The binder covers a largely hydrophobic stretch between two strands of a DUF4402 domain-containing protein from Vibrio, together with the adjoining loops. All structures and binding effects described here are computed, with no experimental measurement behind them.

Target sequence: MLLKVNFYLGLFLFTHQSCLALTIVPENMGISFPGIYLSGRGQNAISNPAHNQLYVVRFYVEGQPGKKIIVTVPNNQYLNHNKSSRKIKIRRIFYGCGLSKRGRTKINSNGRSKLLCIGAKIRIGAKIPAGNYSGTIPFEVNYR

Starting design, a 64-residue minibinder: SEEERKKGDEKERKEHEKEFEKQQKEVDEENKKIQEKKKGSSGKRFFLLTESKLYTDEDDKKAA

Here is the predicted structure of the unmutated complex.
Amino acid sequence: MLLKVNFYLGLFLFTHQSCLALTIVPENMGISFPGIYLSGRGQNAISNPAHNQLYVVRFYVEGQPGKKIIVTVPNNQYLNHNKSSRKIKIRRIFYGCGLSKRGRTKINSNGRSKLLCIGAKIRIGAKIPAGNYSGTIPFEVNYR
Amino acid sequence: SEEERKKGDEKERKEHEKEFEKQQKEVDEENKKIQEKKKGSSGKRFFLLTESKLYTDEDDKKAA
Repeated sequence: MLLKVNFYLGLFLFTHQSCLALTIVPENMGISFPGIYLSGRGQNAISNPAHNQLYVVRFYVEGQPGKKIIVTVPNNQYLNHNKSSRKIKIRRIFYGCGLSKRGRTKINSNGRSKLLCIGAKIRIGAKIPAGNYSGTIPFEVNYR
Repeated sequence: SEEERKKGDEKERKEHEKEFEKQQKEVDEENKKIQEKKKGSSGKRFFLLTESKLYTDEDDKKAA
């Protein structure tokens, strides 16, 4: 009787190996590129957290203390023009603050990461029309 | 008038800021819904917002 109970408790604990669910605590969930004037030539716009954190995504991750995590933005993401079908491609993602260059960090002993930052580089083509461009971009947070 | 133009520019700037803040709140609400869903996976997909406003030099030159 007691041996069977201990066996079931062991199986129950083994089947509950799921990691604590990852959650985010946002400070700013937007990347912006303010004040861009079209010149008739192509140009780059950069919001890099290593240089300035004002215009970048900033957040914390909560999860299992001591566990390593990775933050990933998928390739082929765009900003869409508000009045046409024109798009601006995100050329590069910058991970910063408490994230390594490859988007890696850890959950501290208090269950929360350091401040994490995401910036981006876009390329503005010579013929792109003026106006507002925006996009809702997915990113993943995974235990690793 | 120049004063009316300055008021118009400031109004447009404030409206843009409010729209961006509204969009950020919508993203925050979507991410909260994702966090509340029961998934036993090792990771979760969230969303962030990007934006840029592109101006022409002629827009500045036509201001009179």

The binder's strand, Lys44 to Lys53, makes backbone hydrogen bonds with target Met29 to Phe33 on one side and Tyr133 to Val141 on the other. Its first helix runs past target Thr23 to Gly30, and the loop after its strand meets target Ile36 to Leu38. Each design below is built on the best one so far, called the working design, and compared with it.

One would expect the Phe46Gln design to bind the target more weakly than the starting design. Binder Phe46 lies against target Ile24, Phe139 and Val141, and with glutamine there the binder cannot be placed reliably. A polar amide is probably a poor match for these nonpolar neighbours. Phe46 stays.

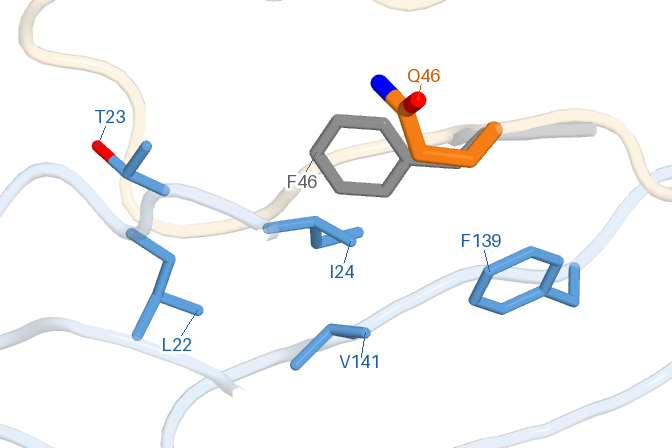
Phe46Gln, with the old side chain in gray, the new one in orange, and target residues including Ile24, Phe139 and Val141 in blue. Here and below, any dashes link polar atoms that lie close in one sampled model; only those that persist from model to model count as bonds in the text.

For the design with Phe20Tyr and Asp28Pro, binding is predicted to be worse. The original helix residues touch target Gly30 and Pro26, respectively, and the mutant gives no dependable complex. Proline may disrupt the helix, or the added hydroxyl may fit poorly, but the effects cannot be separated. Neither mutation is kept.

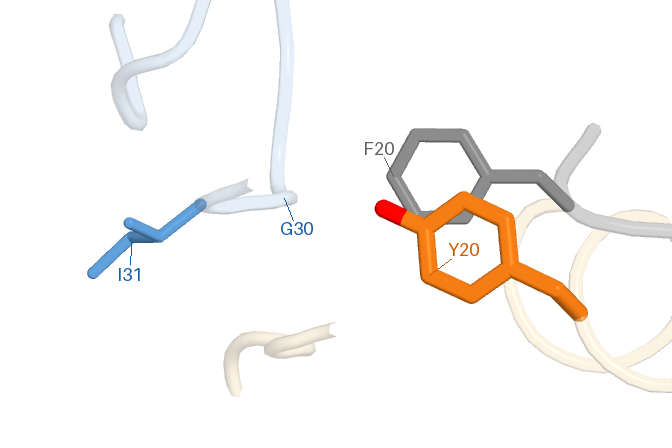
Phe20Tyr beside target Gly30 and Ile31.

Glu51Tyr in the binder is expected to raise affinity for the target. This strand position keeps its backbone hydrogen bonds to target Ile31 and Phe33, while trading contact with Ser32 for packing and a hydrogen bond with Asn132. Binder Gln23 also gains a hydrogen bond to target Ser134. A broad ring with a polar tip seems to suit this polar patch. Tyr51 enters the working design.

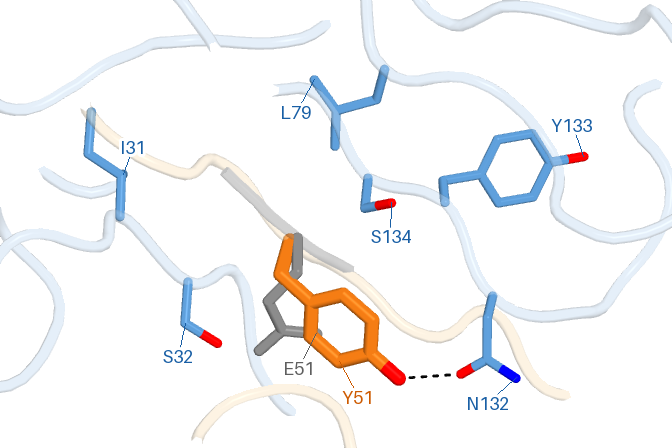
Glu51Tyr among target Ile31, Ser32, Asn132 and Ser134.

With Leu48Ile, the modelled interaction is essentially unaffected. Binder Leu48 reaches from the strand to target Met29, Ile31, Val57, Ile118, Ile137 and Phe139. Isoleucine loses Ile31 and Ile118, and binder Gln24 loses its hydrogen bond to target Asn28, but the remaining hydrophobic packing apparently suffices. The working design keeps leucine.

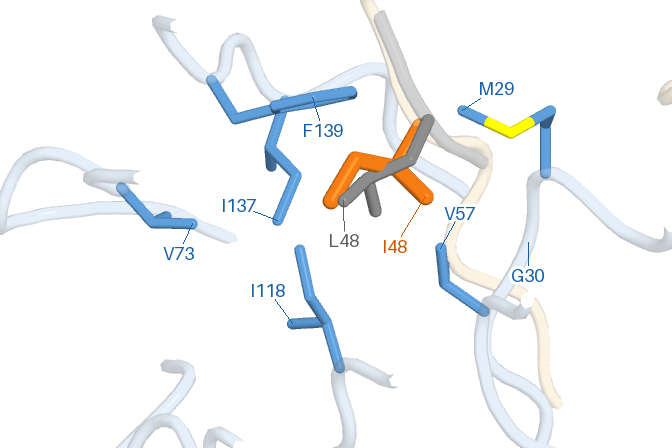
Leu48Ile with target Met29, Val57, Ile118, Ile137 and Phe139.

A design combining Gln23Ile, Leu54Pro and Asp59Asn would be expected to bind about as tightly as the working design. Binder Leu54, in the loop, contacts target Ile36, Leu38, Ile124, Ile128 and Tyr133; proline reaches only Gly35 and Ile36 and loses the backbone bond to Gly131. Binder Ile23 gives up the hydrogen bond to target Ser134, and binder Asn59 has no lasting contact. The binder shifts, and its His16 and Glu19 form hydrogen bonds to target Asn132, which may compensate. None of these mutations is retained.

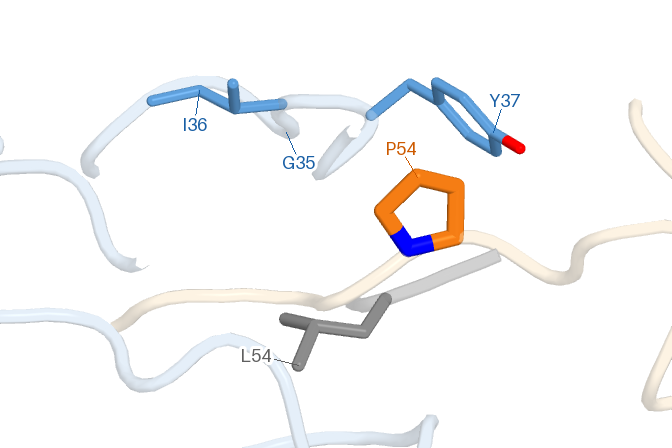
Leu54Pro near target Gly35, Ile36 and Tyr37, with the old binder superimposed on the new pose.

For Phe46Gln with Phe47Ser, the predicted interface is far weaker. Binder Gln46 still meets target Ile24 and Phe139 but not Val141, and binder Ser47 largely loses the ring's packing against target Thr136 and Pro138. The binder's helix also loses contact with target Thr23 and Ile24, although its Lys44 picks up target Leu22 and Ile24. Removing adjacent rings probably costs too much nonpolar contact, and the pair is dropped.

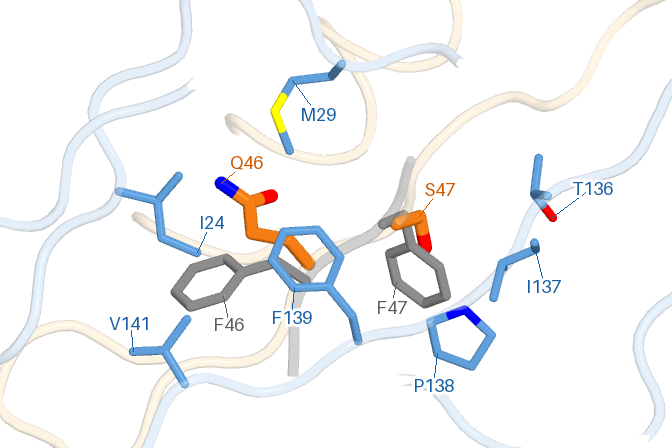
Phe46Gln and Phe47Ser with target Ile24, Thr136, Pro138, Phe139 and Val141.

Together, Phe46Gln, Leu49Tyr and Tyr51Glu are expected to lower affinity sharply. No trustworthy binding geometry emerges. The design repeats the unfavourable glutamine and removes the tyrosine that engages target Asn132, which may explain the loss. Binder Leu49 pairs with target Met29 and Ile31 through its backbone, and the effect of tyrosine there is unresolved. The working design stands.

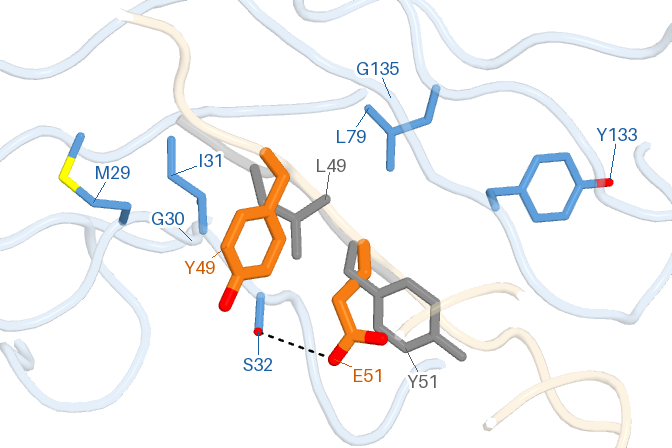
Tyr51Glu and Leu49Tyr near target Met29, Ile31, Ser32 and Tyr133.

With Phe46Arg and Ser52Ile, the computed interaction is strongly disfavoured. The binder's placement becomes uncertain, so only the old contacts offer clues. Arginine would bring charge to the hydrophobic patch around target Phe139. Isoleucine would remove binder Ser52's side-chain hydrogen bond to the backbone of target Phe33 and might crowd that site. Both are set aside.

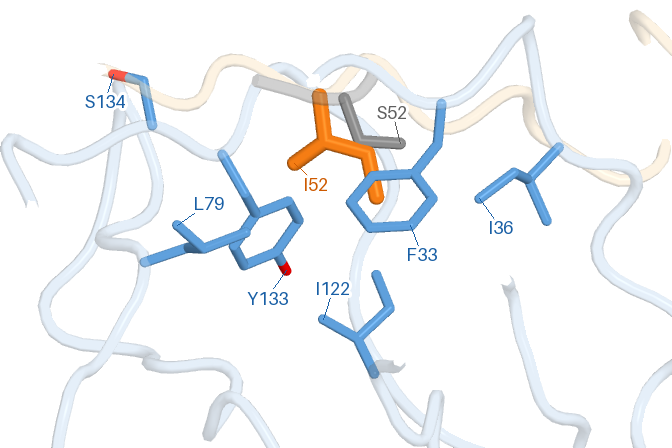
Ser52Ile among target Phe33, Ile36, Leu79 and Tyr133.

One would expect the Asp28Gly design to bind about as tightly as the working design. Binder Asp28 only grazes target Pro26 and Met29, and glycine makes no persistent contact, so there appears to be little to lose. Aspartate remains in the working design.

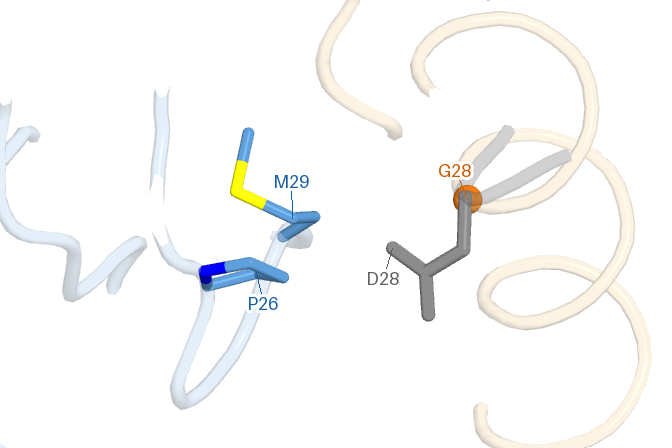
Asp28Gly opposite target Pro26 and Met29.

For the design with Phe46Ser and Lys53Met, binding is predicted to be far worse. The complex cannot be modelled with confidence. Small, polar serine would leave target Ile24, Phe139 and Val141 poorly covered, in line with the other polar replacements at this position. Replacing binder Lys53, which rests on target Asn132, may also contribute. Neither goes forward.

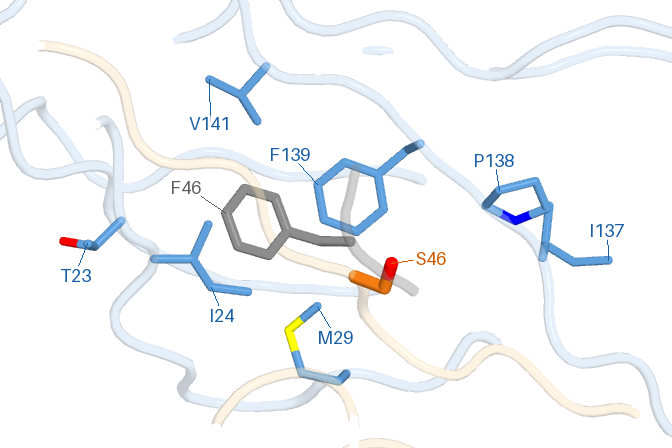
Phe46Ser near target Ile24, Phe139 and Val141, with the variant superimposed on the earlier pose.

Gln35Val in the binder is expected to lower affinity. From the helix, Gln35 touches target Thr23 and Ile24 and hydrogen-bonds to the latter's backbone. Valine retains only the Thr23 contact, and the bond from binder Gln23 to target Ser134 also disappears. The site seems to reward glutamine's reach and amide group, and Gln35 stays.

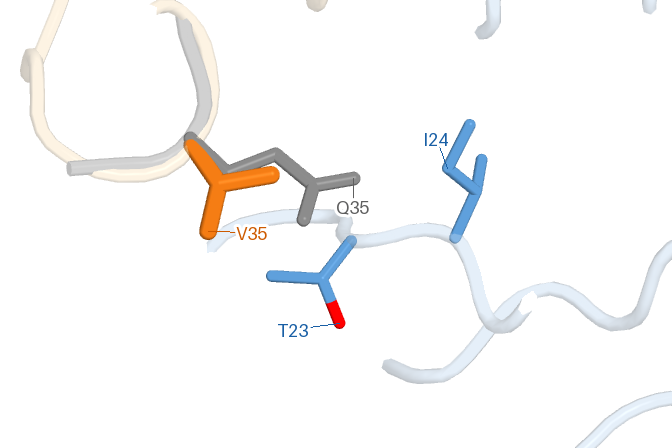
Gln35Val beside target Thr23 and Ile24.

With Asp28Met and Phe46Leu, the predicted interaction is strongly favoured. Binder Met28 settles against target Pro26 and Met29, which aspartate only brushed. Binder Leu46 no longer reaches target Val141 but keeps Ile24, Phe139 and the backbone bond to Phe139. Elsewhere, binder Ser41 pairs with the backbone of target Leu22, binder Ser42 meets target Leu20, and binder His16 bonds to target Ser32, while some helix packing at target Thr23 and Ile24 is lost. Methionine plausibly adds nonpolar contact while leucine preserves it, though neither is tested alone. Both join the working design.

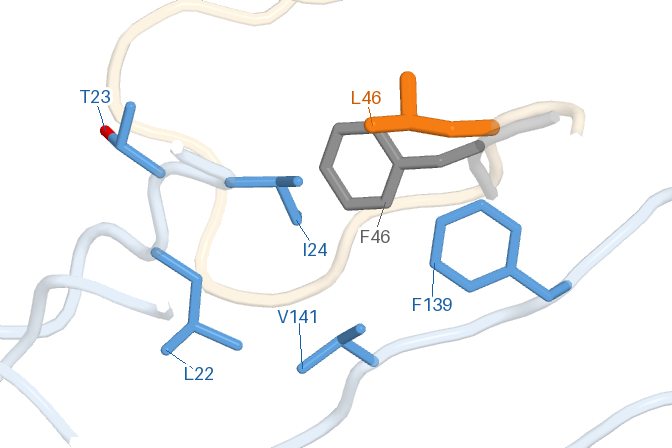
Phe46Leu with target Leu22, Ile24, Phe139 and Val141.

A design with Leu48Met and Ser52Ala would be expected to bind about as well as the working design. Binder Met48 keeps leucine's partners and adds target Val73. Binder Ala52 still touches target Phe33 and pairs with Tyr133, but lacks serine's side-chain hydrogen bond, and helix contacts with target Ile31 and Ser32 lapse. Both mutations may be tolerated, or their effects may cancel. Neither is adopted.

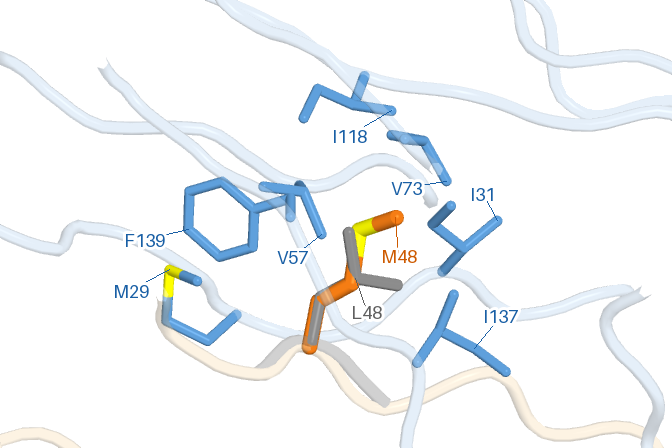
Leu48Met among target Met29, Ile31, Val57, Val73 and Ile137.

For Phe20Thr, Gly43Gln and Lys53Leu together, the computed interface is much weaker. In the working design, binder Phe20 covers target Gly30 to Ser32, binder Gly43 skims target Leu22, Val141 and Asn142, and binder Lys53 leans on target Asn132. The mutant has no reliable bound arrangement. Losing the ring is a plausible cause, but either other mutation could matter, and all are discarded.

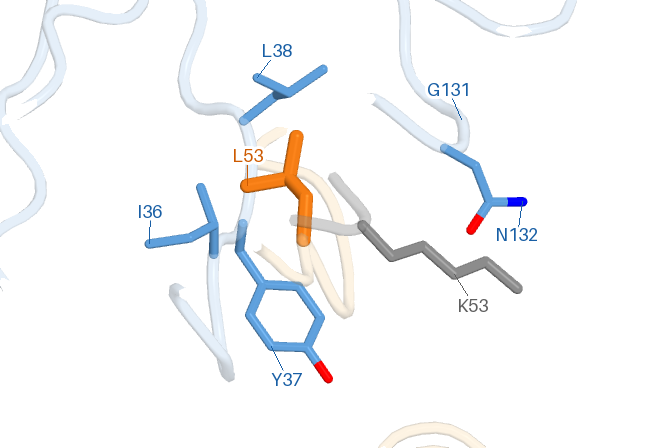
Lys53Leu near target Ile36, Tyr37, Gly131 and Asn132, with the variant overlaid on the earlier pose.

Ser42Phe in the binder is expected to leave affinity roughly intact. This loop position keeps target Tyr143 and exchanges Leu20 for Ser18 and Cys19. The larger side chain seems merely to swap one peripheral contact for another, so serine is retained.

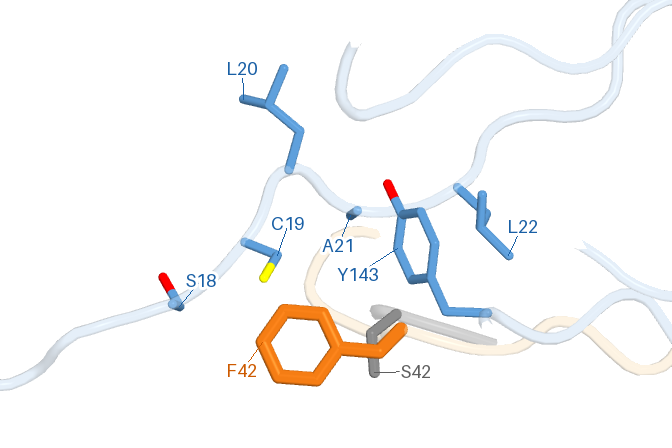
Ser42Phe beside target Ser18, Cys19, Leu20 and Tyr143.

With Ser42Pro, Tyr51Asn and Lys53Gln, the modelled interaction is heavily disfavoured. Binder Pro42 loses target Tyr143 and scarcely reaches Leu20. Binder Asn51 keeps the position's hydrogen bonds but loses the packing against target Asn132, while binder Gln53 adds bonds to the backbone of target Ile36 and Gly131. The helix gains a bond to target Asn132 but lets go of Ser32, Pro34 and Tyr37. The new hydrogen bonds apparently cannot make up for the lost contacts, and the working design is unchanged.

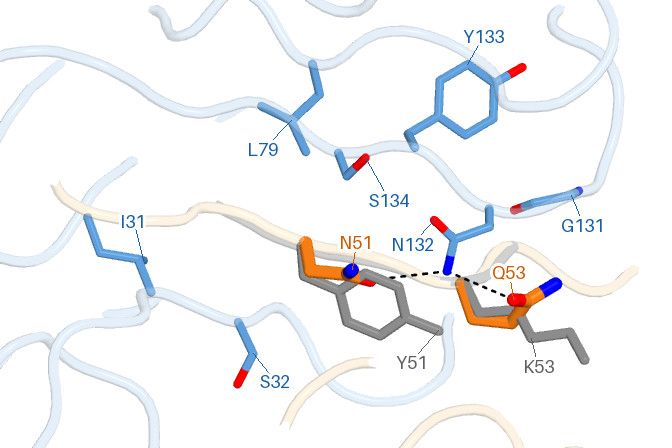
Tyr51Asn and Lys53Gln with target Ser32, Gly131, Asn132 and Tyr133.

One would expect the design with Asp9Glu, Glu12Leu and Glu17Asp to bind more tightly than the working design. Binder Leu12 replaces a hydrogen bond to target Tyr37 with packing, which suits an aromatic neighbour, while binder position 9 remains marginal. Binder Asp17 now touches and hydrogen-bonds to the target's Tyr55, which binder Phe20 also reaches. Binder Arg13 and Tyr51 gain target Pro34 and Ser32, respectively. These gains seem to outweigh losses that include the salt bridge from binder Arg45 to target Glu140. All three mutations are carried forward, their individual shares unknown.

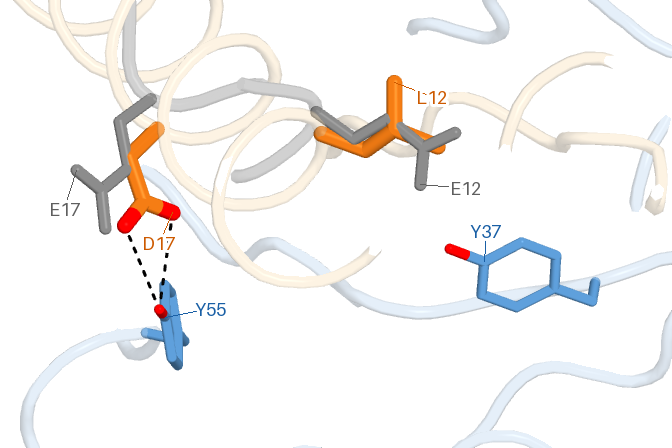
Glu12Leu and Glu17Asp with target Tyr37 and Tyr55.

For the His16Trp design, binding is predicted to be worse. Binder His16 rests against target Pro34, whereas tryptophan finds no stable partner. Binder Leu12, Arg13 and Asp17 lose their packing with target Tyr37, Pro34 and Tyr55, though binder Leu48 regains target Met29. The bulky indole may unseat this part of the helix. His16 stays.

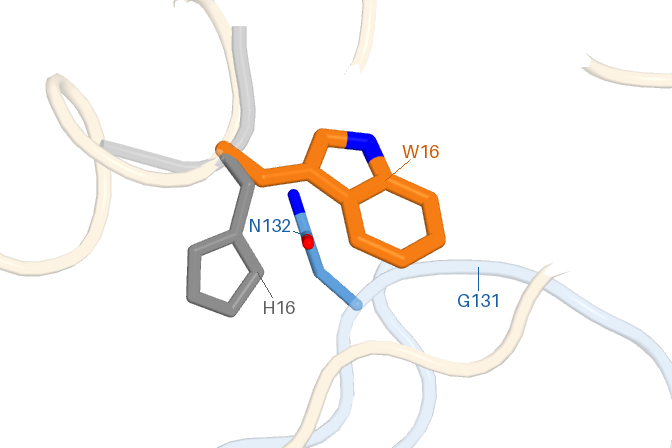
His16Trp with target Gly131 and Asn132, the old binder superimposed on the new pose.

The best design overall carries Asp9Glu, Glu12Leu, Glu17Asp, Asp28Met, Phe46Leu and Glu51Tyr, and is predicted to bind far better than the starting design.

Final sequence: SEEERKKGEEKLRKEHDKEFEKQQKEVMEENKKIQEKKKGSSGKRLFLLTYSKLYTDEDDKKAA

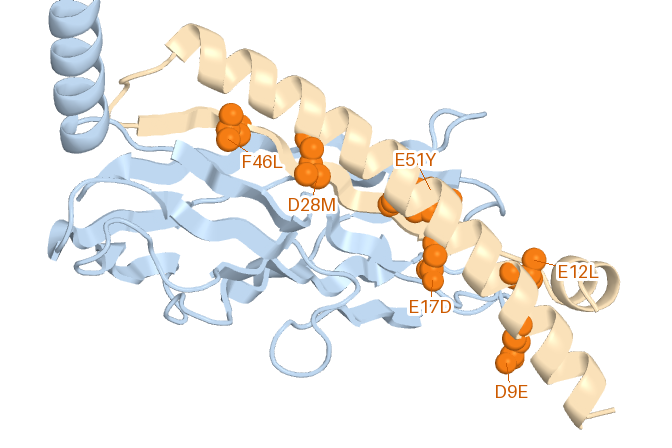
The final complex, with the target in pale blue, the binder in pale orange and side chains that differ from the start as orange spheres.

The predictions favour a binder strand that pairs with both target strands and offers them hydrophobic side chains. Binder position 46 suits leucine or phenylalanine against target Ile24 and Phe139. Position 48 suits leucine, with isoleucine tolerated and methionine apparently so. Tyrosine is preferred to glutamate at binder position 51, where it both packs and hydrogen-bonds with target Asn132. Keeping binder Phe47 and a small residue at 52 looks prudent, although that evidence comes from combined mutations.

Along the binder's helix, the favoured arrangement puts nonpolar Leu12 on target Tyr37, Phe20 over target Gly30 to Ser32, and Met28 on target Pro26 and Met29. Binder Asp17 and Gln35 supply hydrogen bonds to target Tyr55 and the backbone of target Ile24. The predictions argue against polar or charged residues at binder position 46, valine at 35 and tryptophan at 16, and more tentatively against proline within the helix or removal of the ring at 20. Extra bulk at loop position 42 brings no predicted gain.